Designing an antibody Fv against a DUF2283 protein

The binder covers a surface made of several strands, a short helical stretch and neighbouring loops, where aromatic side chains lie among charged ones. This surface belongs to a DUF2283 domain-containing protein from Bacillota, and the sequence shown may be one domain of it.

Target: MIIVEKNEGVKINYSVDGTKLTLNDEMTLDLGKYERDFPVHIDICTNKFGFLSFGLSEKYVAQIDIPAREYQEVQNGTDEEGNPKIEMVPVAFDMDKVKLTLWSLEG

Starting design: VH: QVQLVQSGAEVKKPGSSVKVSCKASGGTFTDYAMHWVRQAPGQGLEWMGIIIPSLFAVYYNQRFKGRVTITADESTSTAYMELSSLRSEDTAVYYCARNRTPDPTKNVAGVWGQGTLVTVSS VL: DIVMTQTPLSLSVTPGQPASISCRSSQSIEDDDGTQYLHWYLQKPGQSPQLLIYEASNRESGVPDRFSGSGSGTDFTLKISRVEAEDVGVYYCMQGASPPSTFGQGTKLEIK

The predicted pose of the binder on its target:
Amino acid sequence: MIIVEKNEGVKINYSVDGTKLTLNDEMTLDLGKYERDFPVHIDICTNKFGFLSFGLSEKYVAQIDIPAREYQEVQNGTDEEGNPKIEMVPVAFDMDKVKLTLWSLEG
Amino acid sequence: QVQLVQSGAEVKKPGSSVKVSCKASGGTFTDYAMHWVRQAPGQGLEWMGIIIPSLFAVYYNQRFKGRVTITADESTSTAYMELSSLRSEDTAVYYCARNRTPDPTKNVAGVWGQGTLVTVSS
Amino acid sequence: DIVMTQTPLSLSVTPGQPASISCRSSQSIEDDDGTQYLHWYLQKPGQSPQLLIYEASNRESGVPDRFSGSGSGTDFTLKISRVEAEDVGVYYCMQGASPPSTFGQGTKLEIK
Repeated sequence: MIIVEKNEGVKINYSVDGTKLTLNDEMTLDLGKYERDFPVHIDICTNKFGFLSFGLSEKYVAQIDIPAREYQEVQNGTDEEGNPKIEMVPVAFDMDKVKLTLWSLEG
Repeated sequence: QVQLVQSGAEVKKPGSSVKVSCKASGGTFTDYAMHWVRQAPGQGLEWMGIIIPSLFAVYYNQRFKGRVTITADESTSTAYMELSSLRSEDTAVYYCARNRTPDPTKNVAGVWGQGTLVTVSS
Repeated sequence: DIVMTQTPLSLSVTPGQPASISCRSSQSIEDDDGTQYLHWYLQKPGQSPQLLIYEASNRESGVPDRFSGSGSGTDFTLKISRVEAEDVGVYYCMQGASPPSTFGQGTKLEIK
């Protein structure tokens, strides 16, 4: 996971286990389930009650950027003329390509 | 009509783990968040966490300090709560409850399961 | 955590008489649109909790109209206009505004 600190100050605690990101030992997101054929952006904010929520709200806490799903060519046999049959298969989700941007909790 | 049917009562030794299941029938499983709440004998209700399938997210009560794991299997419409490193004070009835609406910002436990008694004794 | 405080903790009522239960939150649970994230539950003896009132004043489907909820901000009330034998159990308030969601201590309602 690529970590970026947006500003100076104390940031939310986080942990990573496989494809799962846990914020503040409270909120766990399965980031592998978010992968699409296009880039995905997730904003994590707090609302007025201090609840971690998705989308724009009172105060940014974290942002997550997941790159578009990649595909690779794989030969799946041959056609009737002896040419390779090429199939496009998805590359497995790679947590190391996911960017986590952290914001100061001060503010 | 949604119904929540929980797994049966369990007797566990200290230091072990328990996994309680909650099967939903009637209605869409993935549209609604699922709460987990426990009640020790003669005591009040204690909220343990919520799984929000539409957001692929789980929110935990920090009181359990990572001992709780809440999961779901969408193919079987079943939610699970696993509590590890069991202690005698974990003896309680464990409830699942479906959120009243699909809106994950409105946390209202609506329909409740029948409860699962977990007894932790040596 | 938002602390929910119920009063009284125990209530003994003659059938047909009114009952009133108070719930106070340690901070406001009102949203900007006026929504009150306060809910009331009844746990009858040997049963799971059941939702009575959601968002302070909305009666859940199938709940008798003798039950009503009111209040805003930090102070909330559940009223039973005429207590019946089937109303026996423990009443809980709950806040859904800020995790962890929290319950009041409960109010045990008994028939005299």

Binder residues carry H: for the heavy chain or L: for the light chain, and residues without a prefix are the target's. Numbering is sequential along each chain. All structures and changes in binding described here are computed, and none is measured. Each variant is made from the baseline, the best design up to that point, and compared with it.

1. H:Tyr59, in CDR-H2, rests against Met27 and Phe51. What does H:Tyr59→Lys do? Result: Predicted affinity is much lower, and the starting design remains the baseline. The variant cannot be placed reliably on the target, so the lysine's contacts are unknown. A flexible, charged side chain is probably a poor substitute for a ring beside two hydrophobic residues.

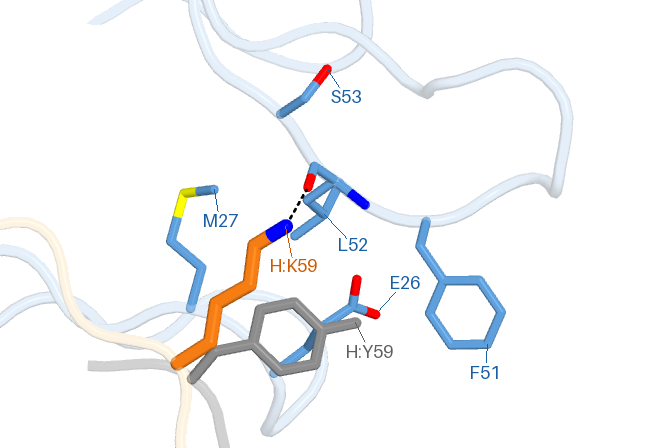
H:Tyr59→Lys with Glu26, Met27, Phe51, Leu52 and Ser53, showing the old side chain in gray, the new one in orange and target residues in blue. These views use one predicted model apiece and draw its polar contacts as dashes; only those that persist from model to model count as bonds in the text.

2. H:Phe56, in CDR-H2, forms a backbone-to-backbone hydrogen bond with Asp30 and lies against the helical residues Lys33 and Tyr34. L:Pro99, in CDR-L3, touches Phe51. How does a variant with H:Phe56→Tyr and L:Pro99→Thr fare? Result: It is predicted to improve binding, and both replacements enter the baseline. The new residues keep the same partners, so the contacts do not explain the gain. Tyrosine adds a hydroxyl near a partly polar surface and threonine frees the backbone from proline's constraint, and either could contribute.

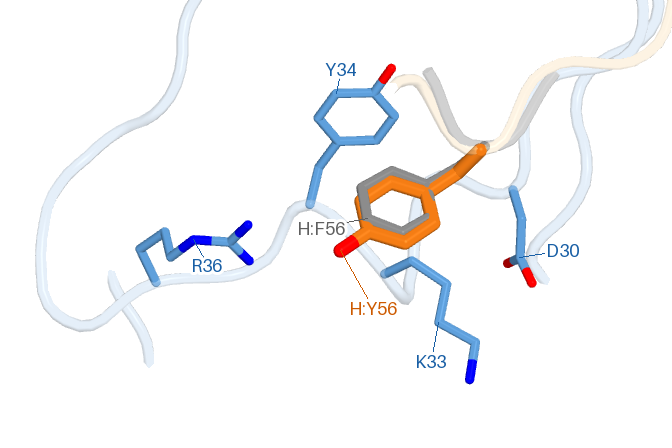
H:Phe56→Tyr with Asp30, Lys33, Tyr34 and Arg36.

3. H:Ala33, in CDR-H1, has no lasting contact with the target. What follows when H:Ala33→Gly removes its methyl group? Result: Predicted affinity is higher, and the glycine is carried forward. It makes no lasting contact either. Elsewhere, H:Gln62 stops touching Asp25, and L:Asp32 is no longer close to the similarly charged Glu58. The effect is presumably indirect, perhaps a change in how the loops settle.

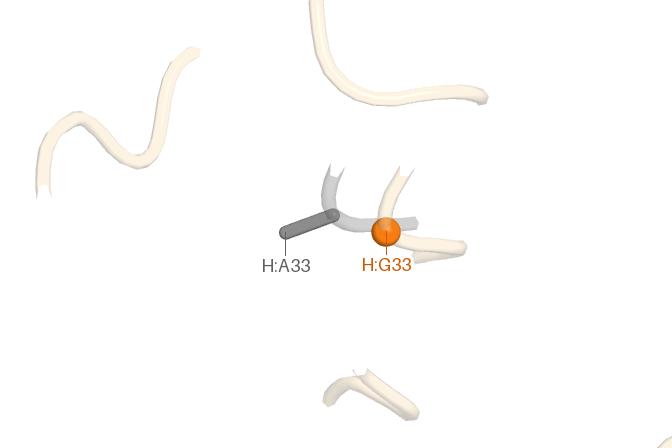
H:Ala33→Gly, with no target residue near enough to draw.

4. H:Val58, in CDR-H2, pairs its backbone with that of the strand residue Thr28. L:Ser98, in CDR-L3, touches Phe49 and hydrogen-bonds to its backbone. What comes of H:Val58→Pro with L:Ser98→Pro? Result: The pair is predicted to impair binding severely and is dropped. No trustworthy bound structure emerges. Proline lacks an amide hydrogen and restricts backbone angles, so it plausibly disrupts the pairing with Thr28, although this variant does not separate the two replacements.

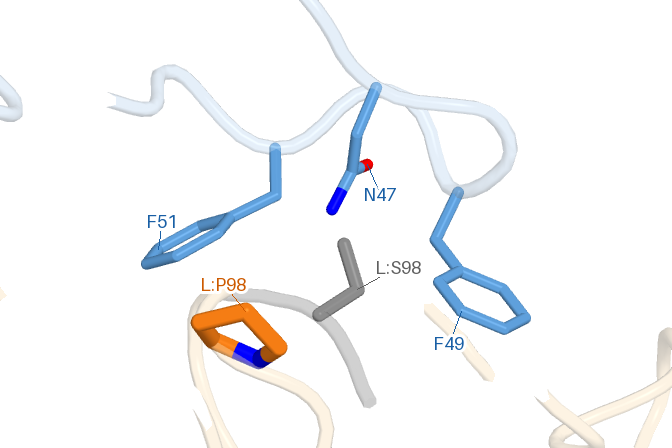
L:Ser98→Pro, laid onto the earlier design's pose, with Asn47, Phe49 and Phe51.

5. H:Leu55, in CDR-H2, leans on Phe54 while its backbone hydrogen-bonds to Tyr34. L:Gln36, in CDR-L1, has no regular target partner, and L:Ser98 engages Phe49 as before. What is the effect of H:Leu55→Tyr, L:Gln36→Asn and L:Ser98→Pro together? Result: Predicted affinity is lower, so the baseline stands. H:Tyr55 keeps the leucine's contacts, while L:Pro98 touches Phe49 without the hydrogen bond. H:Gln62 and L:Thr99 lose their packing against Glu26, H:Gln62 meets Asp25, H:Thr105 settles against Phe51, and L:Asp32 again approaches Glu58. With so many shifts, the loss cannot be assigned to one replacement.

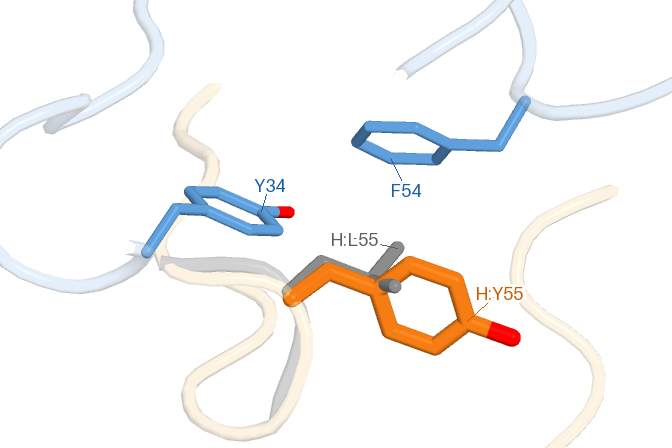
H:Leu55→Tyr with Tyr34 and Phe54.

6. H:Leu55 still meets Tyr34 and Phe54, while H:Val108, in CDR-H3, makes no consistent target contact. What if H:Leu55→Tyr is paired with H:Val108→Ile? Result: Predicted affinity is about the same, and neither replacement is kept. The tyrosine preserves the contacts at its position, and the isoleucine finds none. H:Gln62 trades Glu26 for Asp25, and L:Asp32 nears Glu58. Tyrosine appears acceptable here, which points toward the light-chain replacements, or the combination, as the trouble in variant 5.

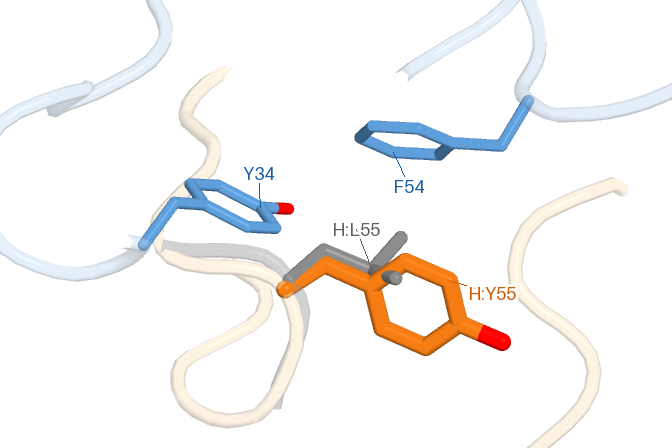
H:Leu55→Tyr beside Tyr34 and Phe54.

7. In the baseline, L:Thr99 lies against Glu26 and Phe51, and H:Leu55 contacts Tyr34 and Phe54. How do H:Leu55→Ile and L:Thr99→Leu affect binding? Result: Predicted affinity is far lower, and the baseline is retained. The modelled complex is too uncertain to show new contacts. Isoleucine branches next to the backbone, and leucine is bulkier than the proline or threonine previously at light-chain position 99. Either shape might fit badly.

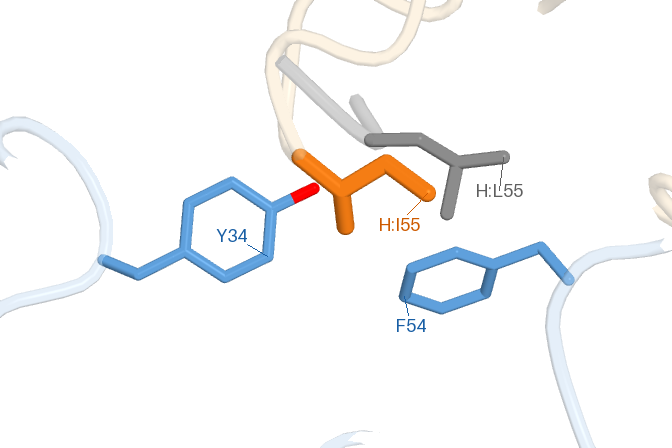
H:Leu55→Ile with Tyr34 and Phe54.

8. H:Val108 has no stable partner on the target. What does H:Val108→Ile do alone? Result: Predicted binding is essentially unchanged, and valine stays. The extra methylene brings no contact, which probably explains the indifference. Read alongside variant 6, this suggests that H:Leu55→Tyr is also roughly neutral by itself.

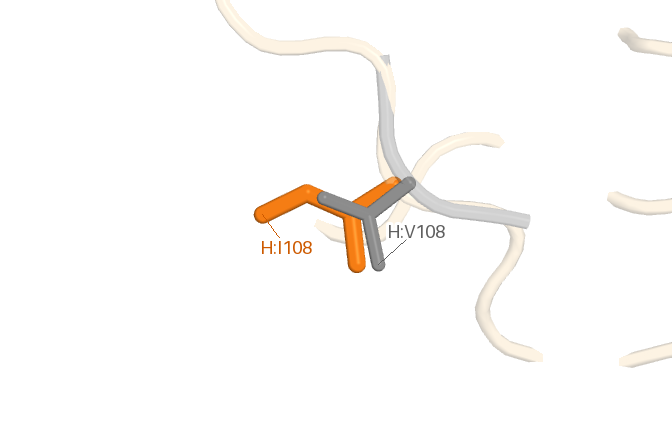
H:Val108→Ile, with no target residue close enough to show.

9. H:Asn107, in CDR-H3, only grazes Phe51. L:Gly96, in CDR-L3, has no lasting target contact, and H:Leu55 meets Tyr34 and Phe54. What happens with H:Leu55→Tyr, H:Asn107→Phe and L:Gly96→Ser? Result: The combination is predicted to improve binding, and all three join the baseline. H:Phe107 packs against Phe51, which L:Thr99 now leaves. H:Tyr55 retains the earlier contacts, and L:Ser96 adds none. The framework residue H:Lys65 gains packing and a salt bridge with Asp25, while L:Asp32 comes close to Glu58. Since tyrosine at position 55 looks neutral, the new meeting of aromatic rings is a likely contributor, but it is not isolated from the serine or the salt bridge.

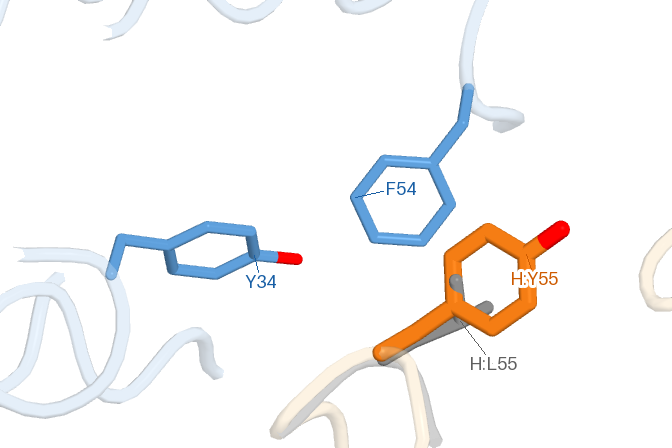
H:Leu55→Tyr shown with Tyr34 and Phe54.

10. In CDR-H3, H:Thr105 brushes Phe51 and Ser53, and H:Lys106 has no regular target partner. L:Ser98 hydrogen-bonds to the backbone of Phe49. What do H:Thr105→Ser, H:Lys106→Arg and L:Ser98→Pro produce? Result: Predicted affinity holds about level, and none is adopted. H:Ser105 skims Phe51, H:Arg106 finds no partner, and L:Pro98 exchanges the hydrogen bond for packing against Phe49. L:Thr99 regains Phe51 and switches from packing against Glu26 to hydrogen-bonding with it, which may compensate. Proline can thus be accommodated at light-chain position 98, making H:Val58→Pro the stronger suspect in variant 4.

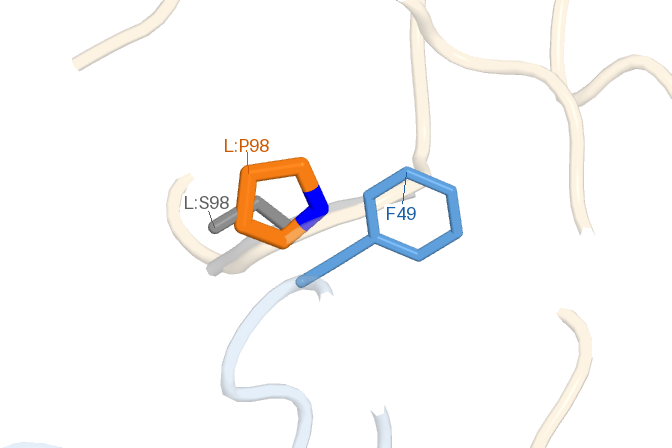
L:Ser98→Pro with Phe49.

11. H:Thr101, also in CDR-H3, makes no sustained target contact, while H:Thr105 lightly touches Phe51 and Ser53. What follows from H:Thr101→Ser and H:Thr105→Ser? Result: There is little change in predicted binding, so both threonines remain. H:Ser101 gains no contact, and H:Ser105 keeps only a faint one with Phe51. The lost methyl groups seem to do little at this interface.

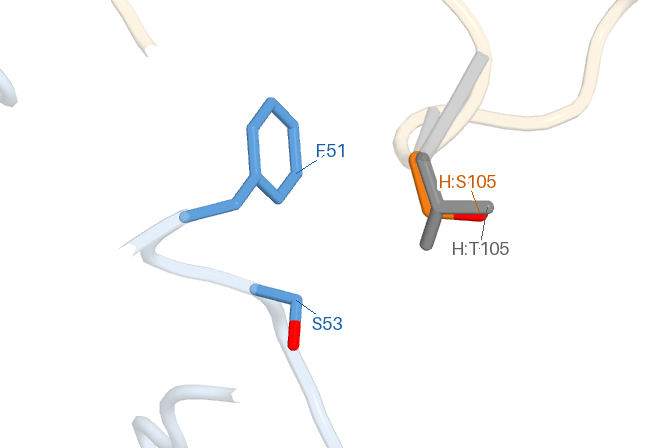
H:Thr105→Ser with Phe51 and Ser53.

12. H:Tyr56 now hydrogen-bonds to Arg36 in addition to its contacts with Asp30, Lys33 and Tyr34. H:Tyr59 rests on Met27 and hydrogen-bonds to the backbone of Leu52, and L:Tyr37, in CDR-L1, lies against Phe49. How does a variant with H:Tyr56→Arg, H:Tyr59→Trp and L:Tyr37→Trp fare? Result: It is predicted to impair binding greatly and is set aside. H:Arg56 keeps the other contacts but loses the bond to Arg36, whose positive charge it shares. L:Trp37 scarcely reaches Phe49. H:Trp59 retains the tyrosine's partners and adds Phe51 and Phe54, the backbone of L:Ala97 bonds to Asn47, and L:Thr99 touches Phe51. Unfavourable charge or poorly fitting bulk may outweigh these additions, though no single replacement can be blamed.

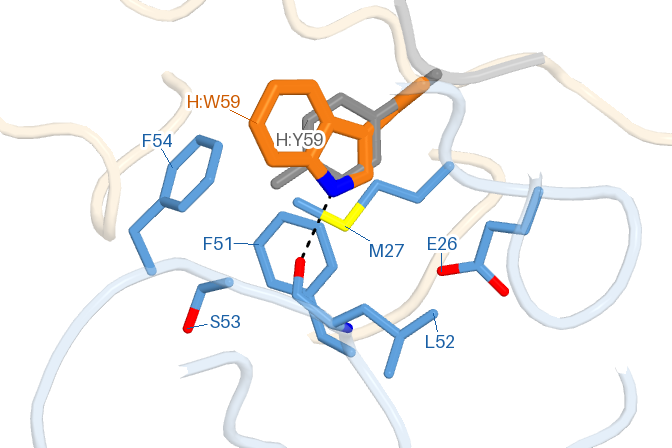
H:Tyr59→Trp with Glu26, Met27, Phe51, Leu52, Ser53 and Phe54.

13. H:Tyr56 pairs with the Asp30 backbone, lies against Lys33 and Tyr34, and bonds to Arg36. What does H:Tyr56→Glu do on its own? Result: Predicted affinity is much lower, and tyrosine stays. The glutamate keeps the backbone pairing and both packing partners, and it forms a salt bridge with Lys33, but the Arg36 bond is gone. H:Thr105 also packs against Phe51. A salt bridge probably cannot repay the loss of a broad aromatic surface and the cost of stripping water from a carboxylate.

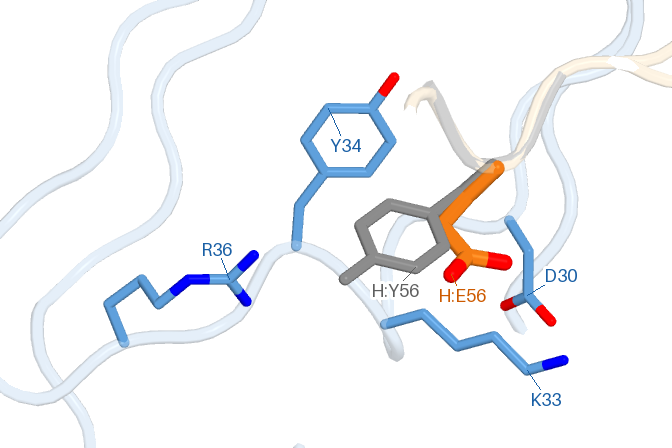
H:Tyr56→Glu with Asp30, Lys33, Tyr34 and Arg36.

14. H:Thr105 makes glancing contact with Phe51 and Ser53. What is the effect of H:Thr105→Ser alone? Result: Predicted affinity is about the same, and the baseline is unchanged. The serine brushes only Phe51. As variants 10 and 11 also suggest, this methyl group and the faint contact with Ser53 appear dispensable.

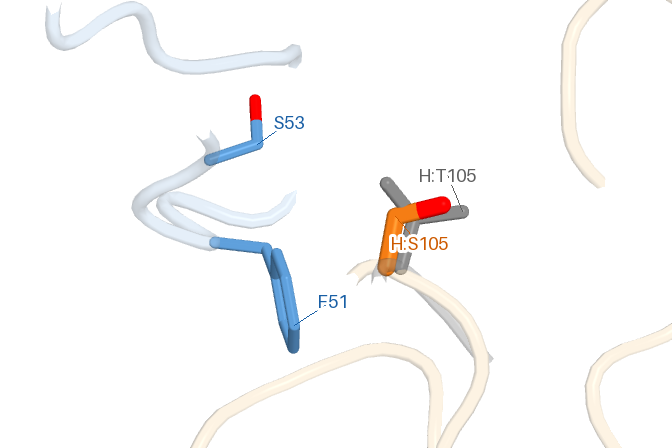
H:Thr105→Ser beside Phe51 and Ser53.

15. H:Tyr56 engages Asp30, Lys33, Tyr34 and Arg36, while H:Thr105 just reaches Phe51 and Ser53. What comes of H:Tyr56→Phe with H:Thr105→Leu? Result: The pair is predicted to impair binding and is not kept. H:Phe56 loses the hydrogen bond to Arg36 but holds the other contacts, and H:Leu105 packs more fully against Phe51 and Ser53. The missing hydroxyl is a plausible cause, consistent with variant 2. Both comparisons include a second replacement, however, and the leucine may carry its own cost.

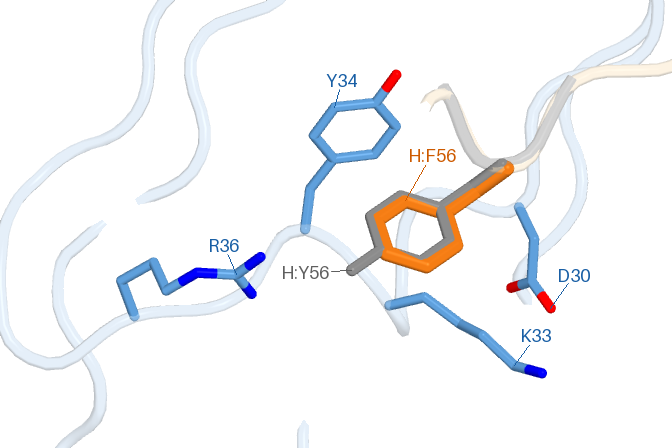
H:Tyr56→Phe with Asp30, Lys33, Tyr34 and Arg36.

The best design overall is variant 9, which differs from the start by H:Ala33→Gly, H:Leu55→Tyr, H:Phe56→Tyr, H:Asn107→Phe, L:Gly96→Ser and L:Pro99→Thr. Its predicted affinity is far higher than that of the starting design, and its interface is modelled with confidence.

Final design: VH: QVQLVQSGAEVKKPGSSVKVSCKASGGTFTDYGMHWVRQAPGQGLEWMGIIIPSYYAVYYNQRFKGRVTITADESTSTAYMELSSLRSEDTAVYYCARNRTPDPTKFVAGVWGQGTLVTVSS VL: DIVMTQTPLSLSVTPGQPASISCRSSQSIEDDDGTQYLHWYLQKPGQSPQLLIYEASNRESGVPDRFSGSGSGTDFTLKISRVEAEDVGVYYCMQSASTPSTFGQGTKLEIK

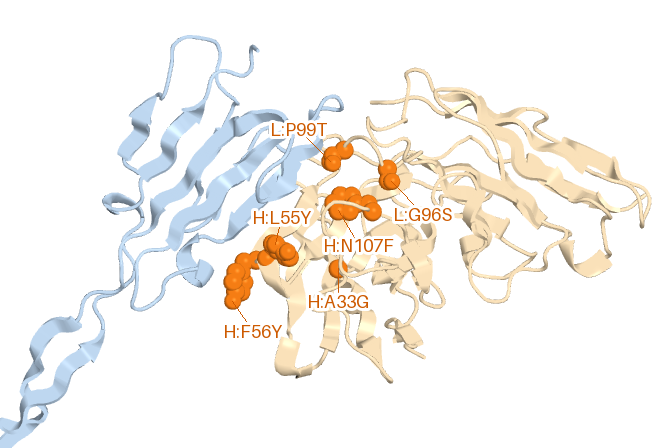
The whole final complex, with the target in pale blue, the binder in pale orange and the side chains that differ from the start as orange spheres.

Against this target, the predictions favor a binder whose CDR-H2 and adjoining framework run along the target strand, with H:Tyr56, H:Val58 and H:Tyr60 pairing backbone to backbone with Asp30, Thr28 and Glu26. Tyrosine is the favored side chain among those tried at heavy-chain position 56, where it meets the helix and Arg36, and at 59, where it meets Met27 and Leu52. Leucine or tyrosine at heavy-chain position 55 covers Phe54, and H:Gly33 seems to help indirectly. The best-predicted arrangement also sets the aromatic H:Phe107 against Phe51, surrounds Phe49 with L:Asp31, L:Tyr37, L:Ala97 and L:Ser98, and forms salt bridges from H:Lys65 to Asp25 and from L:Asp32 to Lys48.

The predictions disfavor the charged side chains tried at heavy-chain positions 56 and 59 and, probably, proline within the paired backbone. H:Ile55, L:Leu99, H:Trp59 and L:Trp37 call for caution, although each appears only alongside other replacements. Conservative replacements at heavy-chain positions 101, 105 and 108 make little predicted difference. Added contacts alone are a poor guide here, since predicted affinity can fall despite new packing or a new salt bridge when a well-placed tyrosine is given up.